The target is an SMI1/KNR4 family protein from Euryarchaeota, possibly a single domain of it. Its site combines loops and helices, and the binder is a 125-residue nanobody.

Target sequence: MRRNPGNAIANARLELQDVIEEILRKHRIDPGDHNYDMRLRMPTYLDPFTGRIDSYESAGQNGDPILFVKKMGGKFIRMGQYYEMNGDHTSDPVIAMDAGSSYWVPVRIDRAVGDIFCYYNENGRRVMYPDKIEEFMSIQRMFAQKIREQGWLDSGIKLKRK

Starting nanobody: QVQLVESGGGVVQPGRSLRLSCAASGSISSVFLMGWYRQAPGKQRELVASINVYNGRTNYADSVKGRFTISRDNSKNTMYLQMNSLKPEDTAVYYCYAAKIIGPRAEDVKVKPYWGQGTQVTVSS

Predicted structure:
Amino acid sequence: MRRNPGNAIANARLELQDVIEEILRKHRIDPGDHNYDMRLRMPTYLDPFTGRIDSYESAGQNGDPILFVKKMGGKFIRMGQYYEMNGDHTSDPVIAMDAGSSYWVPVRIDRAVGDIFCYYNENGRRVMYPDKIEEFMSIQRMFAQKIREQGWLDSGIKLKRK
Amino acid sequence: QVQLVESGGGVVQPGRSLRLSCAASGSISSVFLMGWYRQAPGKQRELVASINVYNGRTNYADSVKGRFTISRDNSKNTMYLQMNSLKPEDTAVYYCYAAKIIGPRAEDVKVKPYWGQGTQVTVSS
């Protein structure tokens, strides 16, 4: 069992990377940009005579999820689904990866039933936990499938704040 | 393009039932809402029922609540309206519609509605 990151991890594209990059591009965000903060909602109503859809203000406040994808420092990307309740954002899970190269690398998952930390630093090197990587892969695959099934790819719209 | 084909309209006596169908075809992956509107002679087109494609949430006009049920069969891309306890005031042309997002940003978001040809429902005593 190897604890160091292998070329296989660095050379494999995650299903979640594929779907998130496609969503980002549909919203005119280059996945390679150093920083971005994309927040999407799903449409819930249309008035076909005026063309109006429901406003930003209700998004997330009635238990409807908001999909977020935030990249910082050219490298650290976090994503999840949350809703807003009494000023709180509740998101479970939150998936974090290193997006500093063309192949995103597992980092951690924050969740209510216990966090997953995919690596630790030893002497300036990233040392991976193989069993945590395997668990990460299962969860990111399920999340990617959920994102596609919920319609985020085809029908997600940017959340506009007042 | 989205194409909608309606069926199931007809003439029935009050208190009877009808089931309308709407088959959707074409570029339907970004359709998020489907539903039925109706138009009685001399009146404006009004919402009857709608269903969100992704989460299944439904919305009904007050005049049909408890009598009409909207449902969808994802495997056939077909939407149904079960109309029970029909009344003369339900007489109208019933239009299937589907709504599709064509803009990715909130301030630039555009929705393109597609309409079926309409099917006549007549409830006569």
């Amino acid at each position: 069992m190897r604890r160091n990151p292998g070329n296989a991890i660095a050379n494999a594209r995650l299903e979640l990377q594929d779907v998130i990059e496609e969503i980002l591009r549909k919203h005119r965000i280059d996945p390679g940009d150093h920083n971005y903060d994309m927040r999407l909602r799903m449409p819930t109503y249309l008035d076909p005579f005026t063309g109006r859809i429901d406003s930003y203000e209700s998004a997330g406040q009635n238990g409807d999820p908001i999909l977020f994808v935030k990249k910082m420092g050219g490298k650290f990307i976090r994503m999840g689904q949350y809703y807003e309740m009494n000023g709180d954002h509740t998101s479970d899970p939150v998936i974090a990866m290193d997006a500093g190269s063309s192949y995103w690398v597992p980092v951690r998952i924050d969740r209510a039933v216990g966090d997953i930390f995919c690596y630790y630093n030893e002497n300036g090197r990233r040392v991976m936990y193989p069993d945590k990587i395997e668990e990460f892969m299962s969860i990111q695959r399920m999340f990617a499938q959920k994102i596609r099934e919920q319609g985020w790819l085809d029908s997600g719209i940017k959340l506009k704040r007042k | 393009q989205v194409q909608l084909v309606e069926s199931g309209g007809g003439v029935v006596q009050p208190g009877r039932s009808l089931r309308l169908s709407c088959a959707a075809s074409g570029s339907i992956s970004s359709v998020f809402l489907m539903g039925w509107y109706r138009q009685a002679p001399g009146k404006q087109r009004e919402l009857v029922a709608s269903i969100n494609v992704y989460n299944g949430r439904t919305n009904y006009a007050d005049s049909v609540k408890g009598r009409f049920t909207i449902s969808r069969d994802n495997s056939k891309n077909t939407m149904y309206l079960q109309m029970n306890s029909l009344k003369p005031e339900d007489t109208a042309v019933y239009y299937c519609y589907a709504a599709k997002i064509i803009g990715p940003r909130a301030e630039d978001v555009k929705v393109k509605p597609y309409w079926g040809q309409g099917t006549q429902v007549t409830v006569s005593s």

Numbering is sequential along each chain, with no antibody scheme. The nanobody starts out covering a largely hydrophobic target loop from Met42 to Phe49 and a neighboring stretch from Gln150 to Ile157. All structures and binding outcomes here are computed, and none has been measured. Each mutant is built on the best design so far, the template, and compared with it.

## Mutant 1

Does S29G+Y54F improve predicted binding?

Result: No, it is far worse. In the template, binder Ser29 only grazes target Asp154, while Tyr54 lies against target Met42, Gln150, Gly151 and Ser155, hydrogen-bonding to the last. Losing the tyrosine hydroxyl may matter, as may glycine's flexibility, but the mutant cannot be placed reliably.

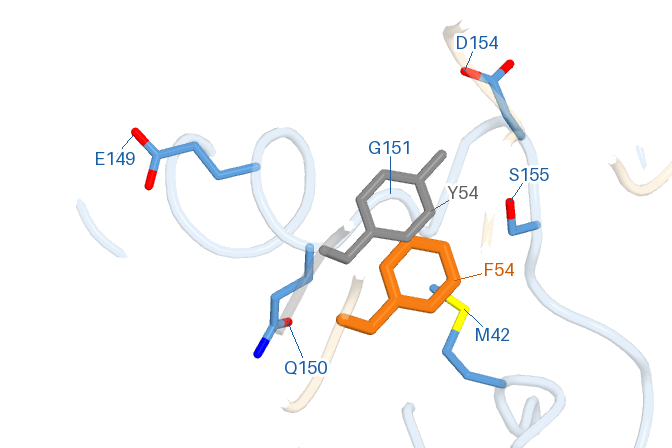
Y54F near target Met42, Gln150 and Ser155, with the old side chain gray, the new one orange and target residues blue. In every panel, a dashed line is a polar contact in that particular model; only those that persist from model to model count as bonds in the text.

## Mutant 2

Is F32V+R57T+E107R a predicted upgrade or downgrade?

Result: A large downgrade. Binder Phe32 rests on target Pro43, Arg57 forms a salt bridge with target Asp64, and Glu107 brushes target Lys160. No dependable pose emerges, so lost packing, a lost salt bridge and charge repulsion all remain possible causes.

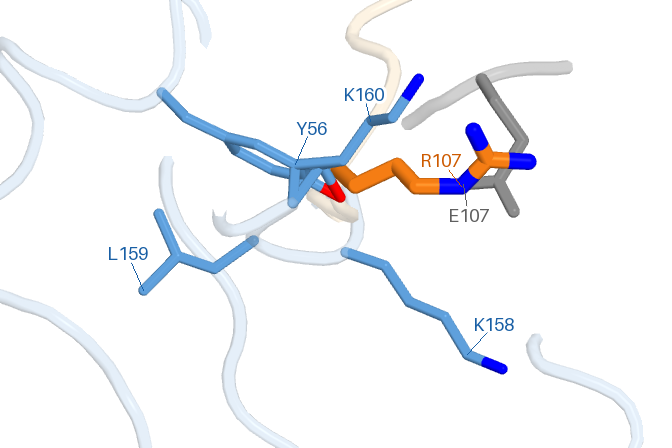
E107R, overlaid on the template's pose, near target Lys158 and Lys160.

## Mutant 3

Does N59D+R105K hurt predicted binding?

Result: Yes, it hurts. Binder Asn59 scarcely reaches target Tyr45, and Arg105 sits near the like charge of target Arg28. Lysine keeps that positive charge, but the mutant's placement is uncertain and the loss goes unexplained.

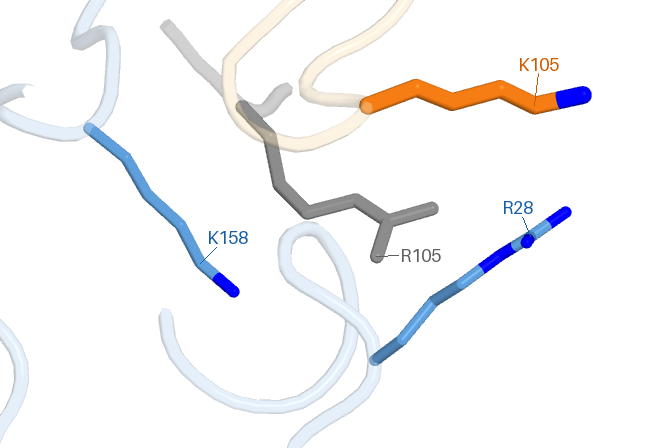
R105K beside target Arg28 and Lys158.

## Mutant 4

Is Y54G+A99Q+R105D expected to bind better?

Result: No, much worse. Glycine removes the binder's well-packed Tyr54 ring, and glutamine puts a polar group where Ala99 meets target Leu46. These changes may outweigh any attraction between Asp105 and target Arg28, though there is no trustworthy pose to check.

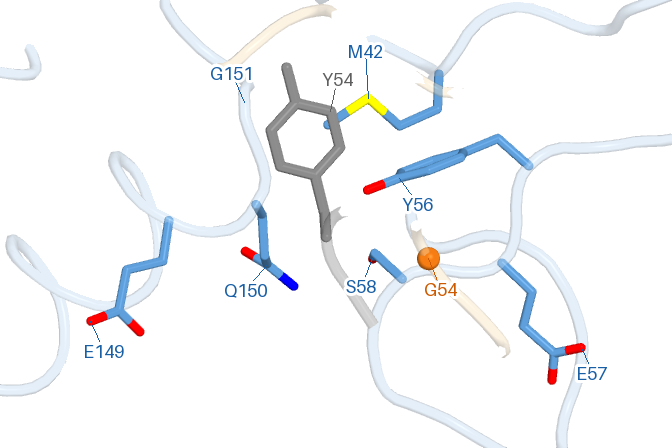
Y54G near target Met42, Gln150 and Gly151.

## Mutant 5

For modelled binding, is F32L+A99Y+I101V a step up or down?

Result: A long step down. The template's Phe32, Ala99 and Ile101 together cover target Pro43, Leu46 and Ile157. Shrinking two side chains and enlarging the third plausibly spoils the fit, although the mutant's position is unresolved.

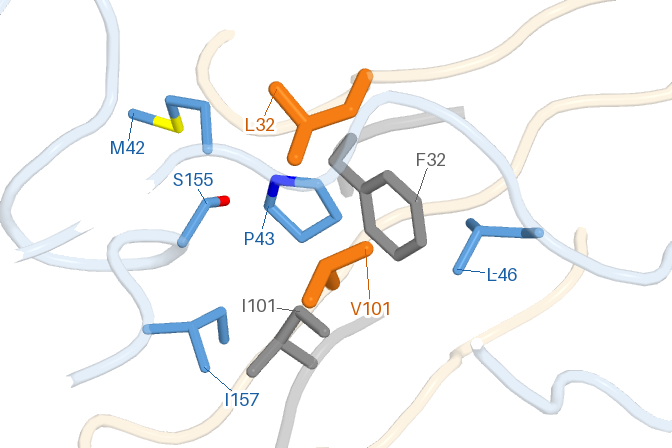
I101V and F32L near target Pro43, Leu46 and Ile157.

## Mutant 6

Does R105Y+V109P+P113V weaken predicted binding?

Result: No, it helps greatly, and this becomes the template. Binder Tyr105 packs against target Lys26 and His27, and the positive charge beside target Arg28 is gone. Pro109 keeps target Ile157 but gives up Ile53, while Val113 stays on target Pro48.

Elsewhere, binder Phe32 gains target Leu46, and Leu47 gains target Pro48 and Phe49 as binder Tyr37 leaves that proline. Trading repulsion for packing is an appealing explanation, but no single mutation can take the credit.

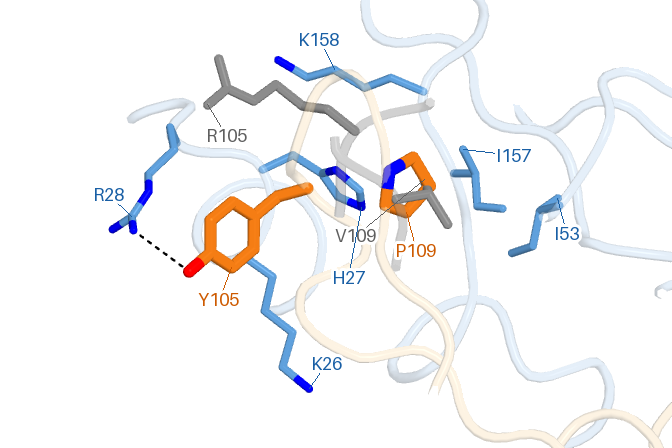
R105Y and V109P with target Lys26, His27, Arg28 and Ile157.

## Mutant 7

Does F32E+Y97W+D108E strengthen computed binding?

Result: No, it falls sharply. Binder Glu32 keeps target Pro43 but exchanges Leu46 for a hydrogen bond to Ser155, and binder Tyr54 loses target Met42 and Gln150. Trp97 adds target Leu46, and Glu108 preserves a salt bridge to target Lys160. A charge beside the hydrophobic loop seems the likeliest problem.

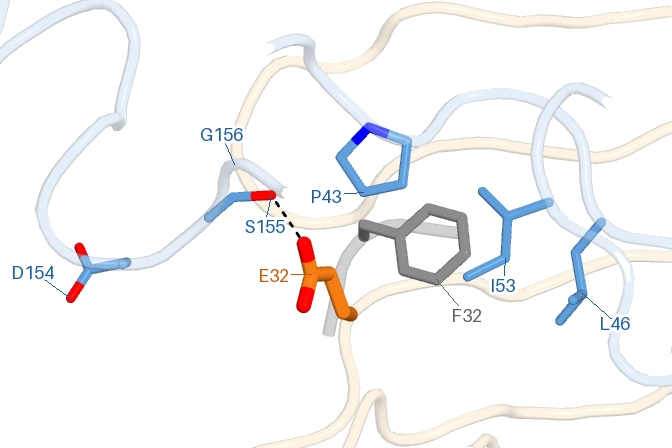
F32E near target Pro43, Leu46 and Ser155.

## Mutant 8

Is G103S an upgrade or a downgrade for predicted binding?

Result: An upgrade, and it joins the template. Neither glycine nor serine here touches the target steadily. Binder Glu107, however, gains a salt bridge to target Lys158, while Tyr105 lets go of target Lys26. Serine is less flexible than glycine and may act by shaping the binder's CDR3 loop.

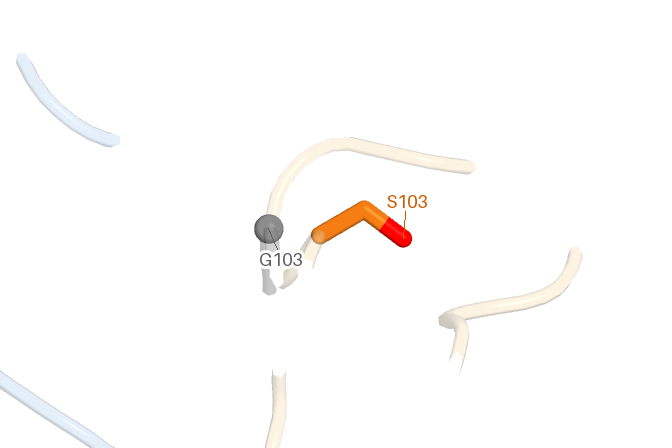
G103S, with no target residue close enough to draw.

## Mutant 9

Does K112Y hurt modelled binding?

Result: No, it is essentially unchanged, and the template keeps Lys112. Neither side chain makes lasting contact with the target, which probably explains why such different chemistry is tolerated.

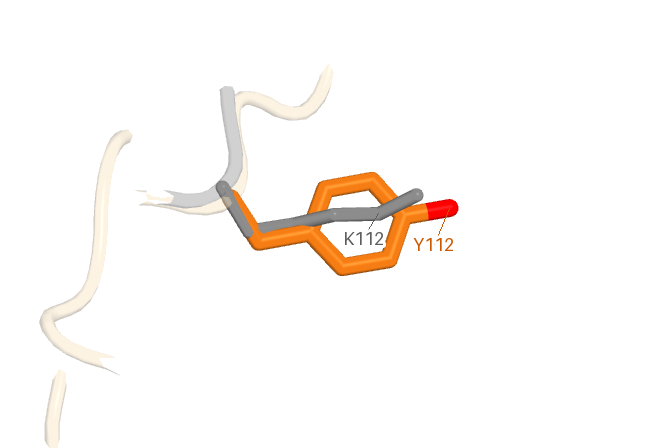
K112Y, with no target residue within drawing range.

## Mutant 10

Is S30R+Y54D+A99G predicted to bind more tightly?

Result: No, it does worse. Binder Asp54 retains target Met42 and the hydrogen bond to Ser155, but loses the ring's packing against Gln150, Gly151 and Ser155. Arg30 still meets target Asp154, and Gly99, like alanine, only skims target Leu46. This suggests that a hydrogen bond cannot stand in for the ring, though the other mutations may contribute.

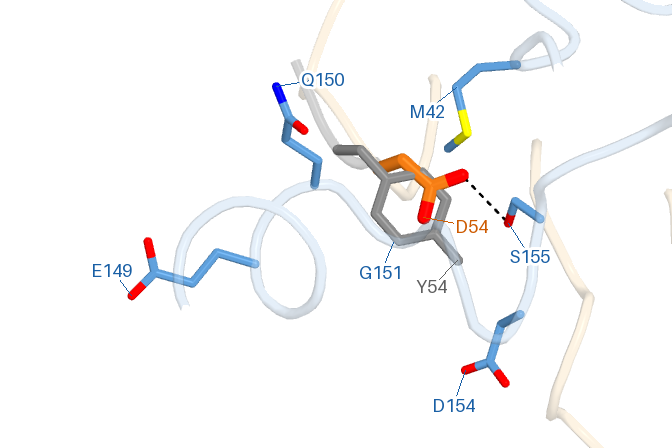
Y54D with target Met42, Gln150, Gly151 and Ser155.

## Mutant 11

Does F32L+N52Y move predicted binding up or down?

Result: Down. Binder Leu32 holds target Pro43 but swaps Leu46 for Ser155. Tyr52 hydrogen-bonds to the target backbone at Thr44 and Tyr45, whereas Asn52 uses Pro43. Binder Tyr54 also loses target Gly151 and Ser155, so the new contacts may come at a neighbor's expense.

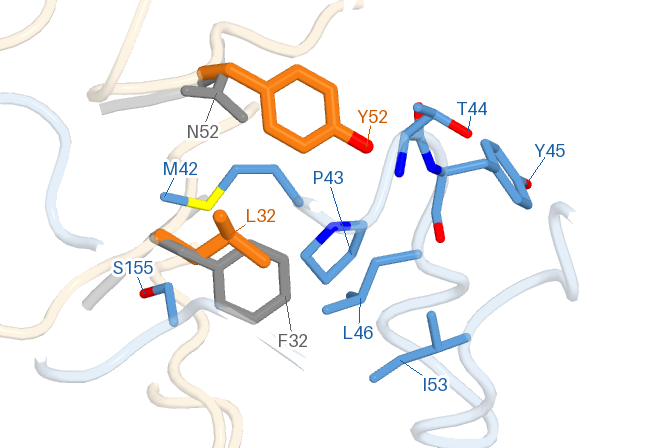
F32L and N52Y near target Pro43, Thr44, Tyr45 and Leu46.

## Mutant 12

Does K110E+V111T harm computed binding?

Result: No, it helps, and both mutations enter the template. Binder Thr111 keeps valine's packing against target Leu46 and Ile53 and adds a hydrogen bond to the backbone of Gly51. Binder Leu33, Asn52 and Ala99 also gain contacts with target Tyr45, Thr44 and Leu46, respectively.

Threonine offers a hydroxyl on a valine-like shape, making it the likelier cause. Position 110 has no steady contact before or after, but its charge reversal could still matter.

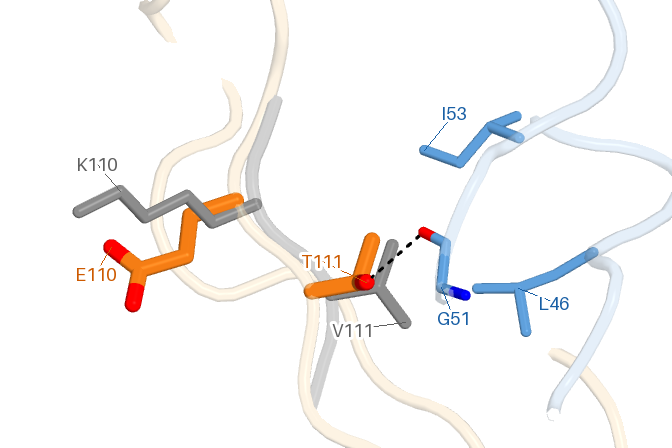
V111T and K110E with target Leu46, Gly51 and Ile53.

## Mutant 13

Does F32M raise predicted affinity?

Result: No, it lowers it. Binder Met32 reaches target Pro43 but not Leu46, and binder Asn52 loses its hydrogen bond to the Pro43 backbone. With just one mutation, we can infer that being hydrophobic is not enough here: the ring's broad, rigid shape seems to count.

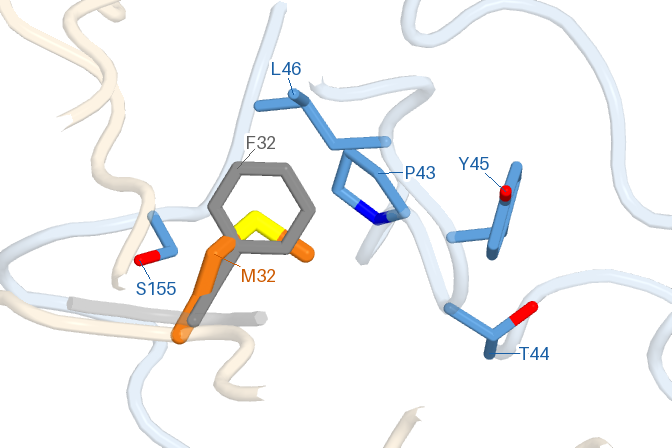
F32M beside target Pro43 and Leu46.

## Mutant 14

Is F32N a modelled upgrade or downgrade?

Result: A large downgrade. Binder Asn32 abandons target Pro43 and Leu46 for hydrogen bonds to Ser155 and the Asp154 backbone. Binder Leu33, Asn52 and Tyr54 also lose contacts along the hydrophobic loop. The new bonds, including one from binder Pro104 to target Lys158, apparently cannot repay those losses.

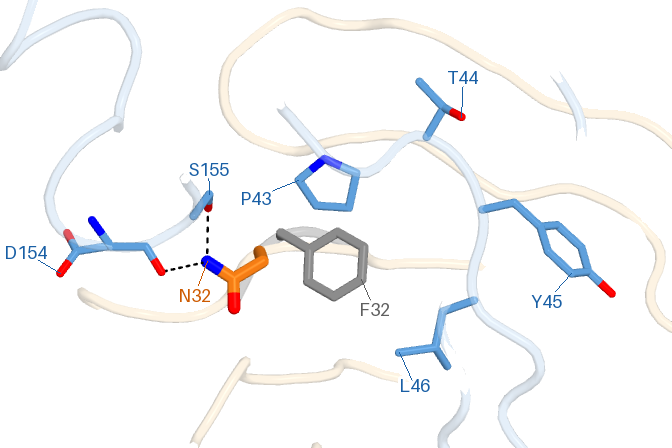
F32N with target Pro43, Leu46, Asp154 and Ser155.

## Mutant 15

Does F32I+D108E hurt predicted binding?

Result: Yes, badly. Binder Ile32 touches target Ser155 instead of Pro43 and Leu46, and binder Asn52 loses its hydrogen bonds to the target backbone. Glu108 keeps the salt bridge to target Lys160, so suspicion falls mainly on the branched isoleucine, although neither mutation is tested alone.

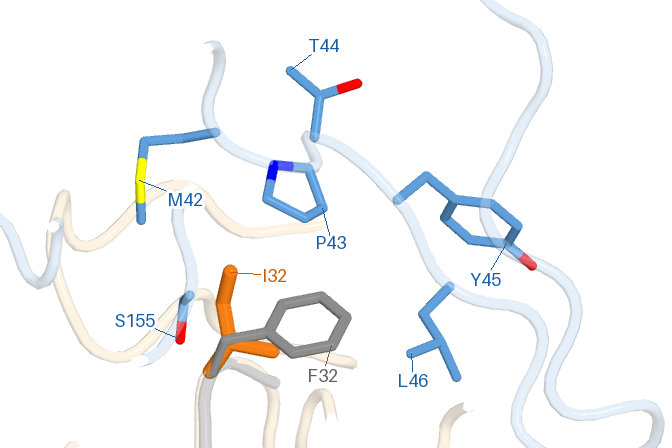
F32I near target Pro43, Leu46 and Ser155.

## What the predictions favor

The best design is mutant 12, carrying G103S+R105Y+V109P+K110E+V111T+P113V. Its interface is modelled with confidence, and it is predicted to bind far better than the start.

Final nanobody: QVQLVESGGGVVQPGRSLRLSCAASGSISSVFLMGWYRQAPGKQRELVASINVYNGRTNYADSVKGRFTISRDNSKNTMYLQMNSLKPEDTAVYYCYAAKIISPYAEDPETKVYWGQGTQVTVSS

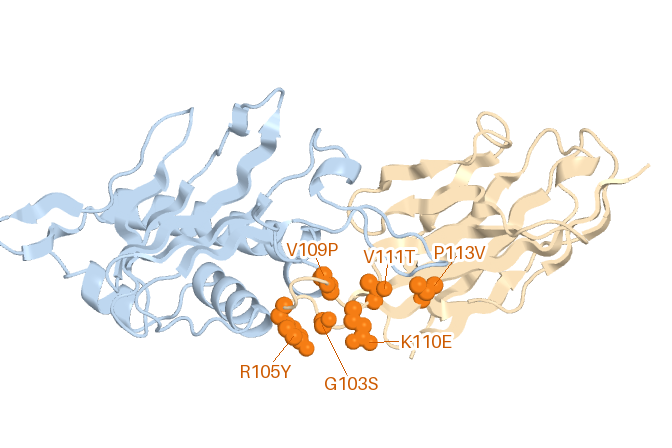
The final complex, with the target pale blue, the binder pale orange and side chains that differ from the start as orange spheres.

The predictions favor close, nonpolar cover for the target's hydrophobic loop. The clearest case is binder Phe32 on target Pro43 and Leu46. Binder Tyr37, Leu47, Tyr97, Val113 and Trp115 surround target Pro48 and Phe49, while Ile101 and Pro109 meet target Ile157.

Hydrogen bonds appear most useful alongside packing: binder Tyr54 supplies both at target Ser155, Thr111 packs while bonding to target Gly51, and Asn52 holds the loop's backbone. Near the target's positive charges, the favored binder has neutral Tyr105 against Arg28, and acidic Glu107 and Asp108 against Lys158 and Lys160. Binder Arg57 pairs with target Asp64, and Ser103 seems to help indirectly.

The predictions argue most firmly against replacing binder Phe32, especially with a polar residue. More tentatively, since those mutations come in groups, they favor keeping Tyr54, leaving alanine at position 99, and avoiding a positive charge beside target Arg28.